Q: The target is cytidine deaminase from Candidatus Shapirobacteria: MVDQKTFWLKKALKIALKSGCLRGKRGLVIVKNAKEIMKTFNLVMPINDACIKGGCLRDKLKLGLGKDPHVCRSIHAEARAVSEAAKKGISLEDGVAYITCAPCMNCAKLLYIAGIREVYFVDAHADETGTVLLNKMGVKCVRVEIKNDNPELRLRDITGQ

The starting minibinder is: QTYAAARRRLRRMAARLERRGHTELANMLRSLLNDAEDEGFDEDGDGSDFWAFLADFDPDFFEELLRLAAQ

Here is the predicted structure of the unmutated complex.
Amino acid sequence: MVDQKTFWLKKALKIALKSGCLRGKRGLVIVKNAKEIMKTFNLVMPINDACIKGGCLRDKLKLGLGKDPHVCRSIHAEARAVSEAAKKGISLEDGVAYITCAPCMNCAKLLYIAGIREVYFVDAHADETGTVLLNKMGVKCVRVEIKNDNPELRLRDITGQ
Amino acid sequence: QTYAAARRRLRRMAARLERRGHTELANMLRSLLNDAEDEGFDEDGDGSDFWAFLADFDPDFFEELLRLAAQ
């Protein structure tokens, strides 16, 4: 019997591999009424391979993990999902989000306002304030341990942690 | 059998699973079939890359699909 949380989180991990970000690849799947309604990865802008070709801007400036987030070329998978839902006219109300890494505070606010009711993630965020906010606001936001036998989906290789 | 024929057969399997009350499994299969269409496999090909795609994603899910297909 295939566990649903494990299935969707593995899909989020696989999707994260499409990201051009060198510091941390993030993937997301949103499920509503048992159907996938959204899938995203953190998109490097203006084109997905800009960091691969030009190097990570944060690494060039020797910025710490999570420090000065405005310097990064990428849009977070969560923010991208909210923006794409708006573009497509898709409601995220009552959706369940499966994310490779716990949402930061800014993304937690976006998911809450968009109506996401449950969040499952694989890798903890160094800053737990987004997870704490969501749980305080009545949105279940919990880490799920997954068994990963696929080398391409190794958590360390995707999230950079 | 071609990739196109295998895809159609698996979409029929998803429909049967849903009718039998296995809606979550049916939608999980539909999600993977949609991903496979985005990969752009050759419609007339033998499907070997398609089957590898499914097996590489989640071997436990692929084994469950094969078990159900044998019923």

A: Every structure and outcome here is a computational prediction, and none has been tested by experiment.

Q: What happens when the binder takes D38E and E63R?

A: Computed binding goes up, and this candidate becomes the current lead. Asp38, in the binder's second helix, forms a salt bridge with target Lys39. The longer Glu38 keeps it and also reaches target Lys18. Position 63, in the fourth helix, makes no lasting contact as either residue. Glutamate's extra reach may explain the gain, but the two mutations come together, so neither can take the credit.

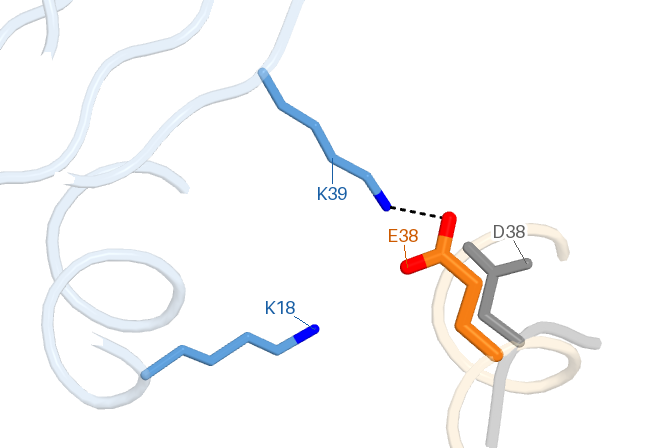
D38E is shown beside target Lys18 and Lys39, with the old side chain gray, the new one orange and target residues blue. In every panel, a dashed line is a polar contact in that particular model; the description keeps to bonds found in a majority of the models.

Q: With those two carried forward, what does F53M do?

A: It is predicted to be beneficial, so the current lead now carries D38E, E63R and F53M. Phe53, in the third helix, only grazes target Lys14, and Met53 has no consistent target partner. Elsewhere, binder Asp58 settles against target Phe7, while binder Met28 loses contact with target Gln4. The benefit may be indirect, with flexible methionine letting nearby residues sit differently.

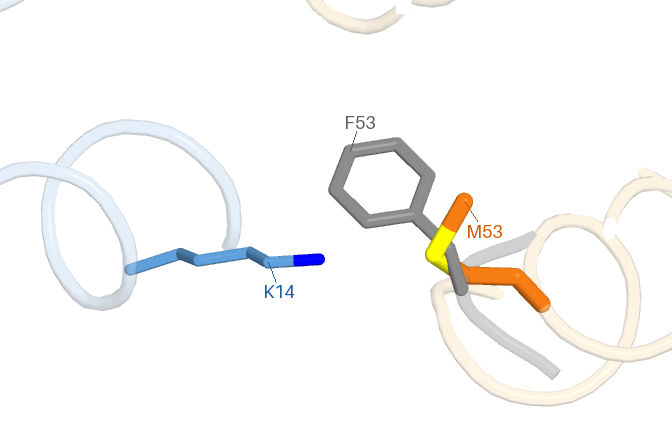
F53M is shown with target Lys14.

Q: How about E24D with N27G, both in the second helix?

A: The pair is predicted to be neutral, and the current lead stays. Asp24 keeps Glu24's contact with target Gln4 and adds a hydrogen bond to it. Asn27 hydrogen-bonds to the backbone of target Ala34 and rests against Ala34 and Lys35, whereas Gly27 merely brushes target Trp8 and Ala34. Binder Met28 gains contact with target Val2. Gains and losses may cancel, or each may matter little.

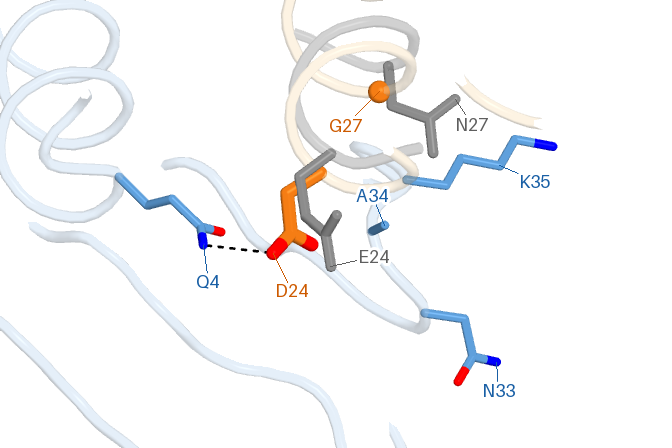
N27G and E24D appear with target Gln4, Asn33, Ala34 and Lys35.

Q: What comes of D35Q together with F61L?

A: Computed binding drops sharply. Asp35, in the second helix, forms salt bridges with target Lys11 and Lys39, while uncharged Gln35 makes only faint contacts there. In the fourth helix, Leu61 still meets target Val2 and Phe7, as Phe61 does, and binder Met28 gains target Val2 and Gln4. The lost charge pairing is a likely cause, though removing the aromatic ring could contribute.

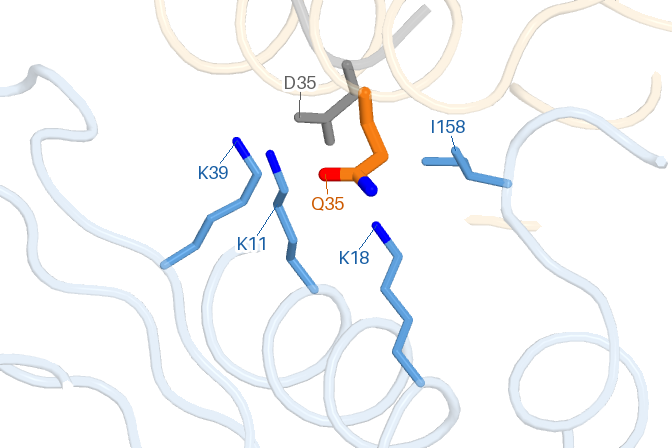
D35Q is drawn among target Lys11, Lys18, Lys39 and Ile158.

Q: And M28F on its own?

A: The predicted effect is strongly negative. Met28, in the second helix, lies against target Phe7 and Trp8. Phe28 touches both and adds target Val2 and Gln4, but binder Asp58 loses its contact with Phe7. A rigid ring may fit this spot less well than a pliable methionine, even though it touches more residues.

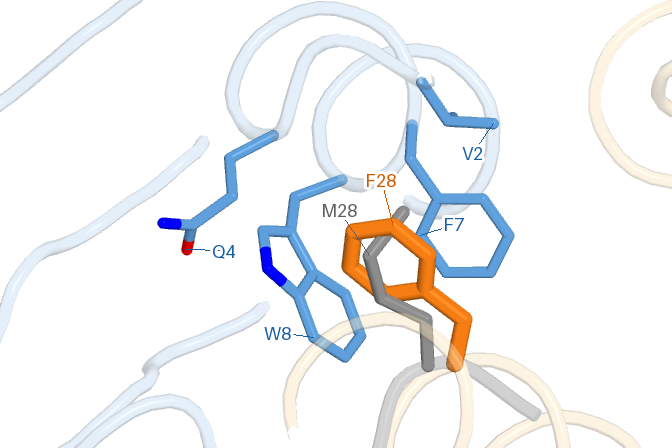
M28F is shown with target Val2, Gln4, Phe7 and Trp8.

Q: How does N27D fare?

A: Computed binding goes down. Asp27 stays against target Ala34 and Lys35 but loses the hydrogen bond to the Ala34 backbone. The earlier Gly27 candidate also lacks that bond and holds level, so its loss is not a sufficient explanation. Placing a charge on a short side chain so near the target backbone may carry its own cost.

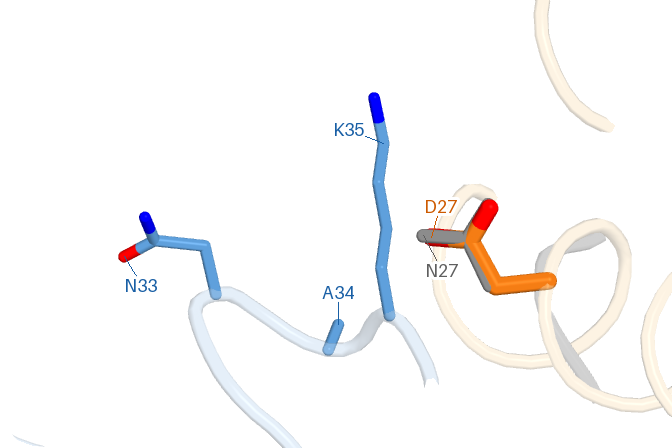
N27D appears beside target Asn33, Ala34 and Lys35.

Q: What if N27A is combined with E38I?

A: That candidate is predicted to be highly deleterious. Ala27 keeps only a contact with target Ala34, giving up the hydrogen bond and target Lys35. Ile38 just skims target Lys39, the salt-bridge partner of Glu38 in the current lead. New contacts from binder Met28 to target Val2 and Gln4 do not compensate. A hydrophobic side chain plausibly suits the lysine poorly, but the two effects cannot be separated.

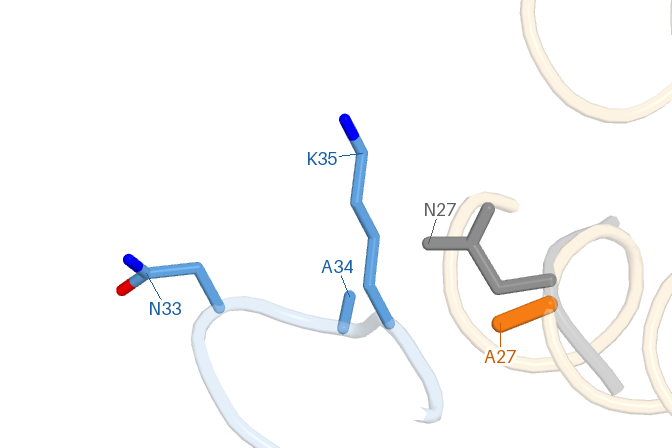
N27A is drawn with target Asn33, Ala34 and Lys35.

Q: And N27G with S31A?

A: Computed binding is essentially unchanged, so neither mutation is kept. Gly27 again gives up the backbone hydrogen bond. Ser31, in the second helix, hydrogen-bonds to target Lys11 and Glu36. Alanine cannot, yet it still nestles against both and against target Trp8, while binder Met28 regains target Gln4. Small size may matter more at position 31 than the hydroxyl does.

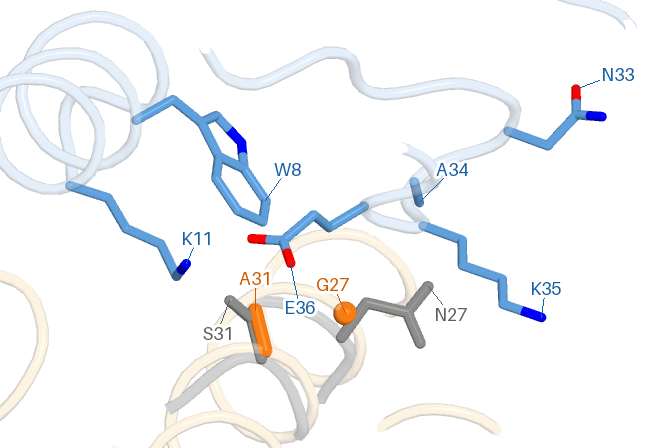
S31A and N27G are shown with target residues including Trp8, Lys11, Ala34 and Glu36.

Q: What do L32F and D58S do together?

A: Their predicted effect is large and negative. Leu32 in the second helix and Asp58 in the loop after the third both lean on target Phe7. Phe32 has no persistent target contact, and Ser58 only grazes target Phe7 and Lys10, although binder Met28 picks up target Gln4. Loosening the fit around Phe7 probably hurts, but either mutation could be responsible.

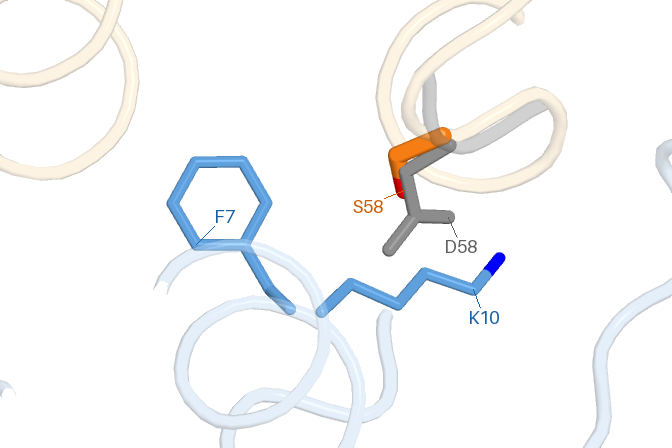
D58S appears with target Phe7 and Lys10.

Q: What is the outcome for E64N?

A: It is predicted to be deleterious. Asn64, in the fourth helix, touches target Val2 as Glu64 does, but the binder shifts on the target. Binder Asp58 loses target Phe7, and binder Met28 gains target Gln4. Glutamate's length or charge may help set the binder's position, though the local contact does not show how.

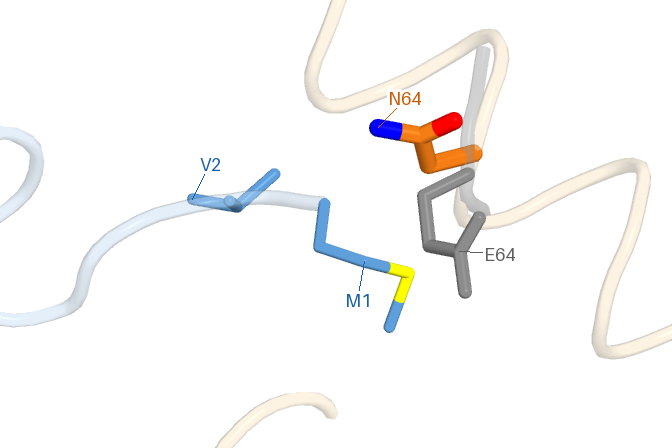
E64N is shown near target Met1 and Val2, with the old binder laid onto the new pose.

Q: How does the design respond to L25N?

A: Computed binding falls. Leu25, in the second helix, has only a glancing contact with target Val2, and Asn25 has none that lasts. So small a change at the interface explains little. Leucine favors helices and hydrophobic packing more than asparagine does, so it may be supporting the binder's own fold.

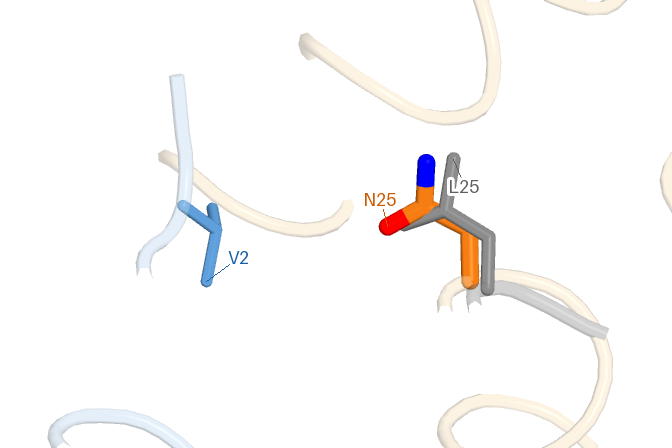
L25N is drawn beside target Val2.

Q: What about P59R plus F61D, in the fourth helix?

A: Computed binding goes down steeply. Pro59 lightly touches target Lys10, and Arg59 finds no regular partner. Asp61 keeps target Val2 but trades Phe61's contact with target Phe7 for a salt bridge to Lys10. Binder Asp58 also loses Phe7, while binder Asp56 pairs with target Lys14 and binder Met28 reaches target Gln4. New salt bridges seem a poor substitute for covering Phe7, though the pair leaves the cause open.

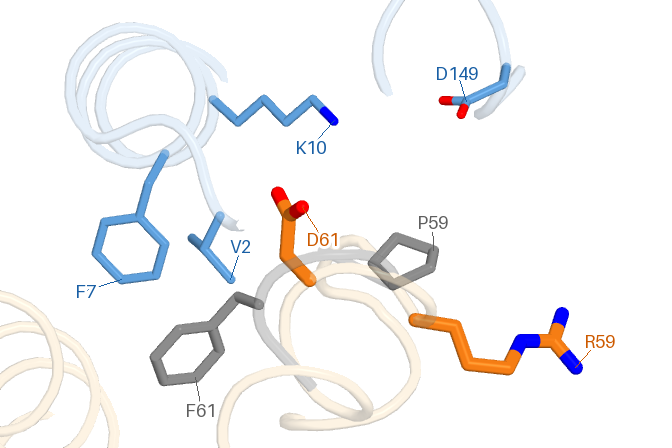
F61D and P59R appear with target Val2, Phe7, Lys10 and Asp149.

Q: And P59K alone?

A: It is predicted to be neutral and is not carried forward. Lys59 loses proline's faint contact with target Lys10. Binder Met28 gains target Val2 and Gln4, and binder Asp58 loses target Phe7, so that contact appears dispensable. Since a positive residue is tolerated here, F61D looks the likelier source of the previous candidate's drop.

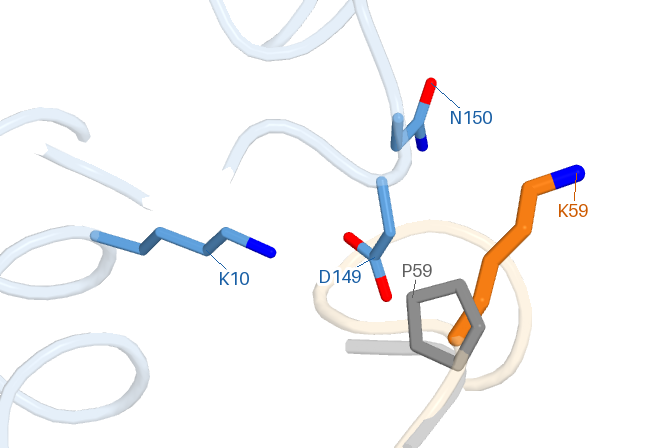
P59K is shown with target Lys10, Asp149 and Asn150.

Q: What does E64F do?

A: The mutation is predicted to be strongly deleterious. Although more hydrophobic, Phe64 fails to keep Glu64's contact with target Val2. Binder Met28 gains Val2, but binder Phe57 loses target Lys14 and binder Asp58 loses target Phe7. Taken with E64N, this suggests that the position prefers a long, flexible, negatively charged side chain.

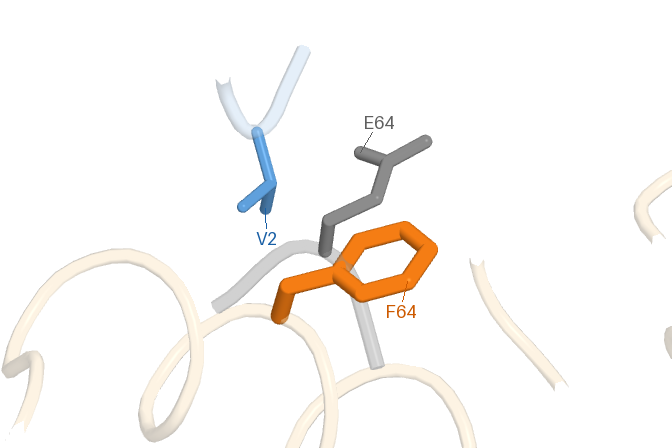
E64F is drawn next to target Val2.

Q: How does E24D behave by itself?

A: Computed binding holds level, and the current lead keeps Glu24. Asp24 again stays against target Gln4 and adds a hydrogen bond, which may do little more than replace bonds to water. This also suggests that N27G is tolerated in the earlier pairing without needing help from Asp24.

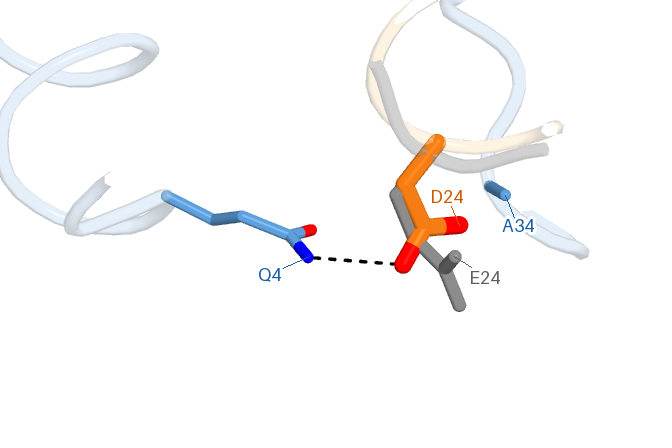
E24D appears with target Gln4 and Ala34.

Q: What follows from N27E with D56Q?

A: The predicted effect is negligible, leaving the current lead in place. Glu27 lies against target Ala34 and Lys35 without asparagine's backbone hydrogen bond. Position 56, in the third helix, scarcely reaches target Asn150 as either residue. Unless D56Q masks a loss, negative charge alone does not explain the result for N27D.

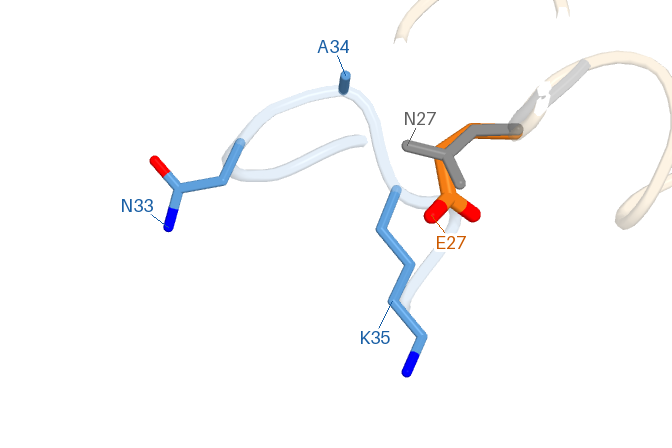
N27E is shown beside target Asn33, Ala34 and Lys35.

Q: What happens with D35R?

A: Computed binding falls a long way. The binder cannot be placed reliably on the target, so there are no new contacts to interpret. Asp35 bridges target Lys11 and Lys39 despite lying near the like-charged target Glu36. Arginine would remove both bridges and presumably repel the lysines, which agrees with the drop for the candidate containing D35Q.

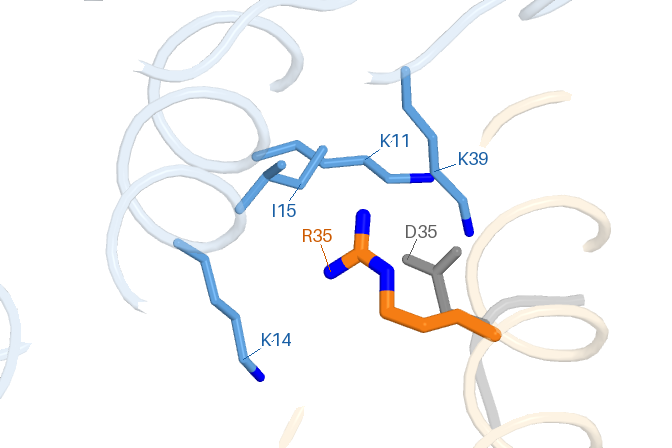
D35R is laid onto the earlier design's pose, with target Lys11, Lys14, Ile15 and Lys39.

Q: And F57S combined with P59D?

A: The predicted effect is negative. Phe57, in the third helix, spreads across target Phe7, Lys10, Lys11 and Lys14, whereas Ser57 only brushes Lys10. Asp59 replaces proline's light touch on Lys10 with a negative charge near target Asp149. Binder Asp56 gains a salt bridge to Lys14 and binder Met28 gains target Gln4, but lost packing, charge repulsion or both probably outweigh these.

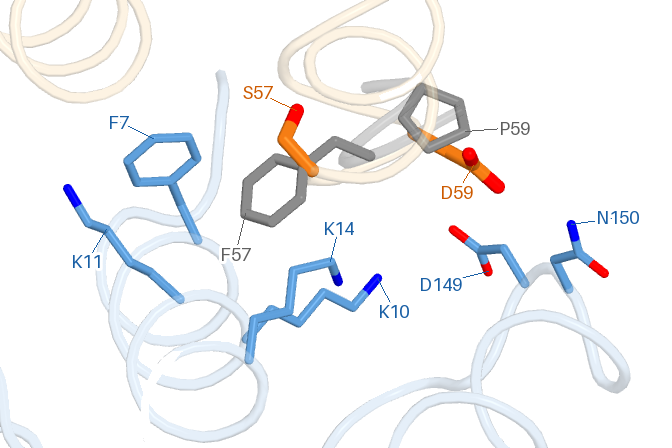
F57S and P59D are drawn with target residues including Phe7, Lys10, Lys11, Lys14 and Asp149.

Q: Which design comes out best overall?

A: The one carrying D38E, F53M and E63R. Its computed binding is above that of the starting design, and its interface is predicted with confidence. Its sequence is: QTYAAARRRLRRMAARLERRGHTELANMLRSLLNDAEEEGFDEDGDGSDFWAMLADFDPDFFRELLRLAAQ

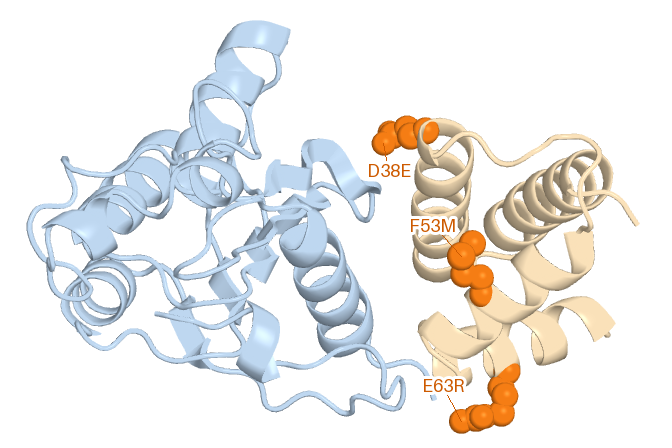
The final complex has the target in pale blue and the binder in pale orange, with the D38E, F53M and E63R side chains as orange spheres.

Q: What does this target want from a binder?

A: The predictions favor hydrophobic cover over target Val2, Phe7 and Trp8, supplied by binder Met28, Leu32, Phe57 and Phe61. Methionine suits position 28 far better than phenylalanine, while support for the other three comes only from paired mutations. Beside this patch, they favor acidic side chains facing lysines: binder Asp35 for target Lys11 and Lys39, and probably binder Glu38 for Lys39.

At the binder's edges, they favor Glu64, Leu25 and Met53, although the latter two make little or no target contact. Position 24 accepts either acidic residue, position 31 appears content with serine or alanine, and position 59 tolerates lysine. Asparagine suits position 27, with glycine and glutamate tolerated in pairs.

The predictions argue against arginine at 35, aspartate at 27, asparagine at 25 or 64, and phenylalanine at 28 or 64. Less certainly, they disfavor removing the charge at 35 or 38, or replacing the rings at 57 and 61 with small polar residues, even when new salt bridges appear.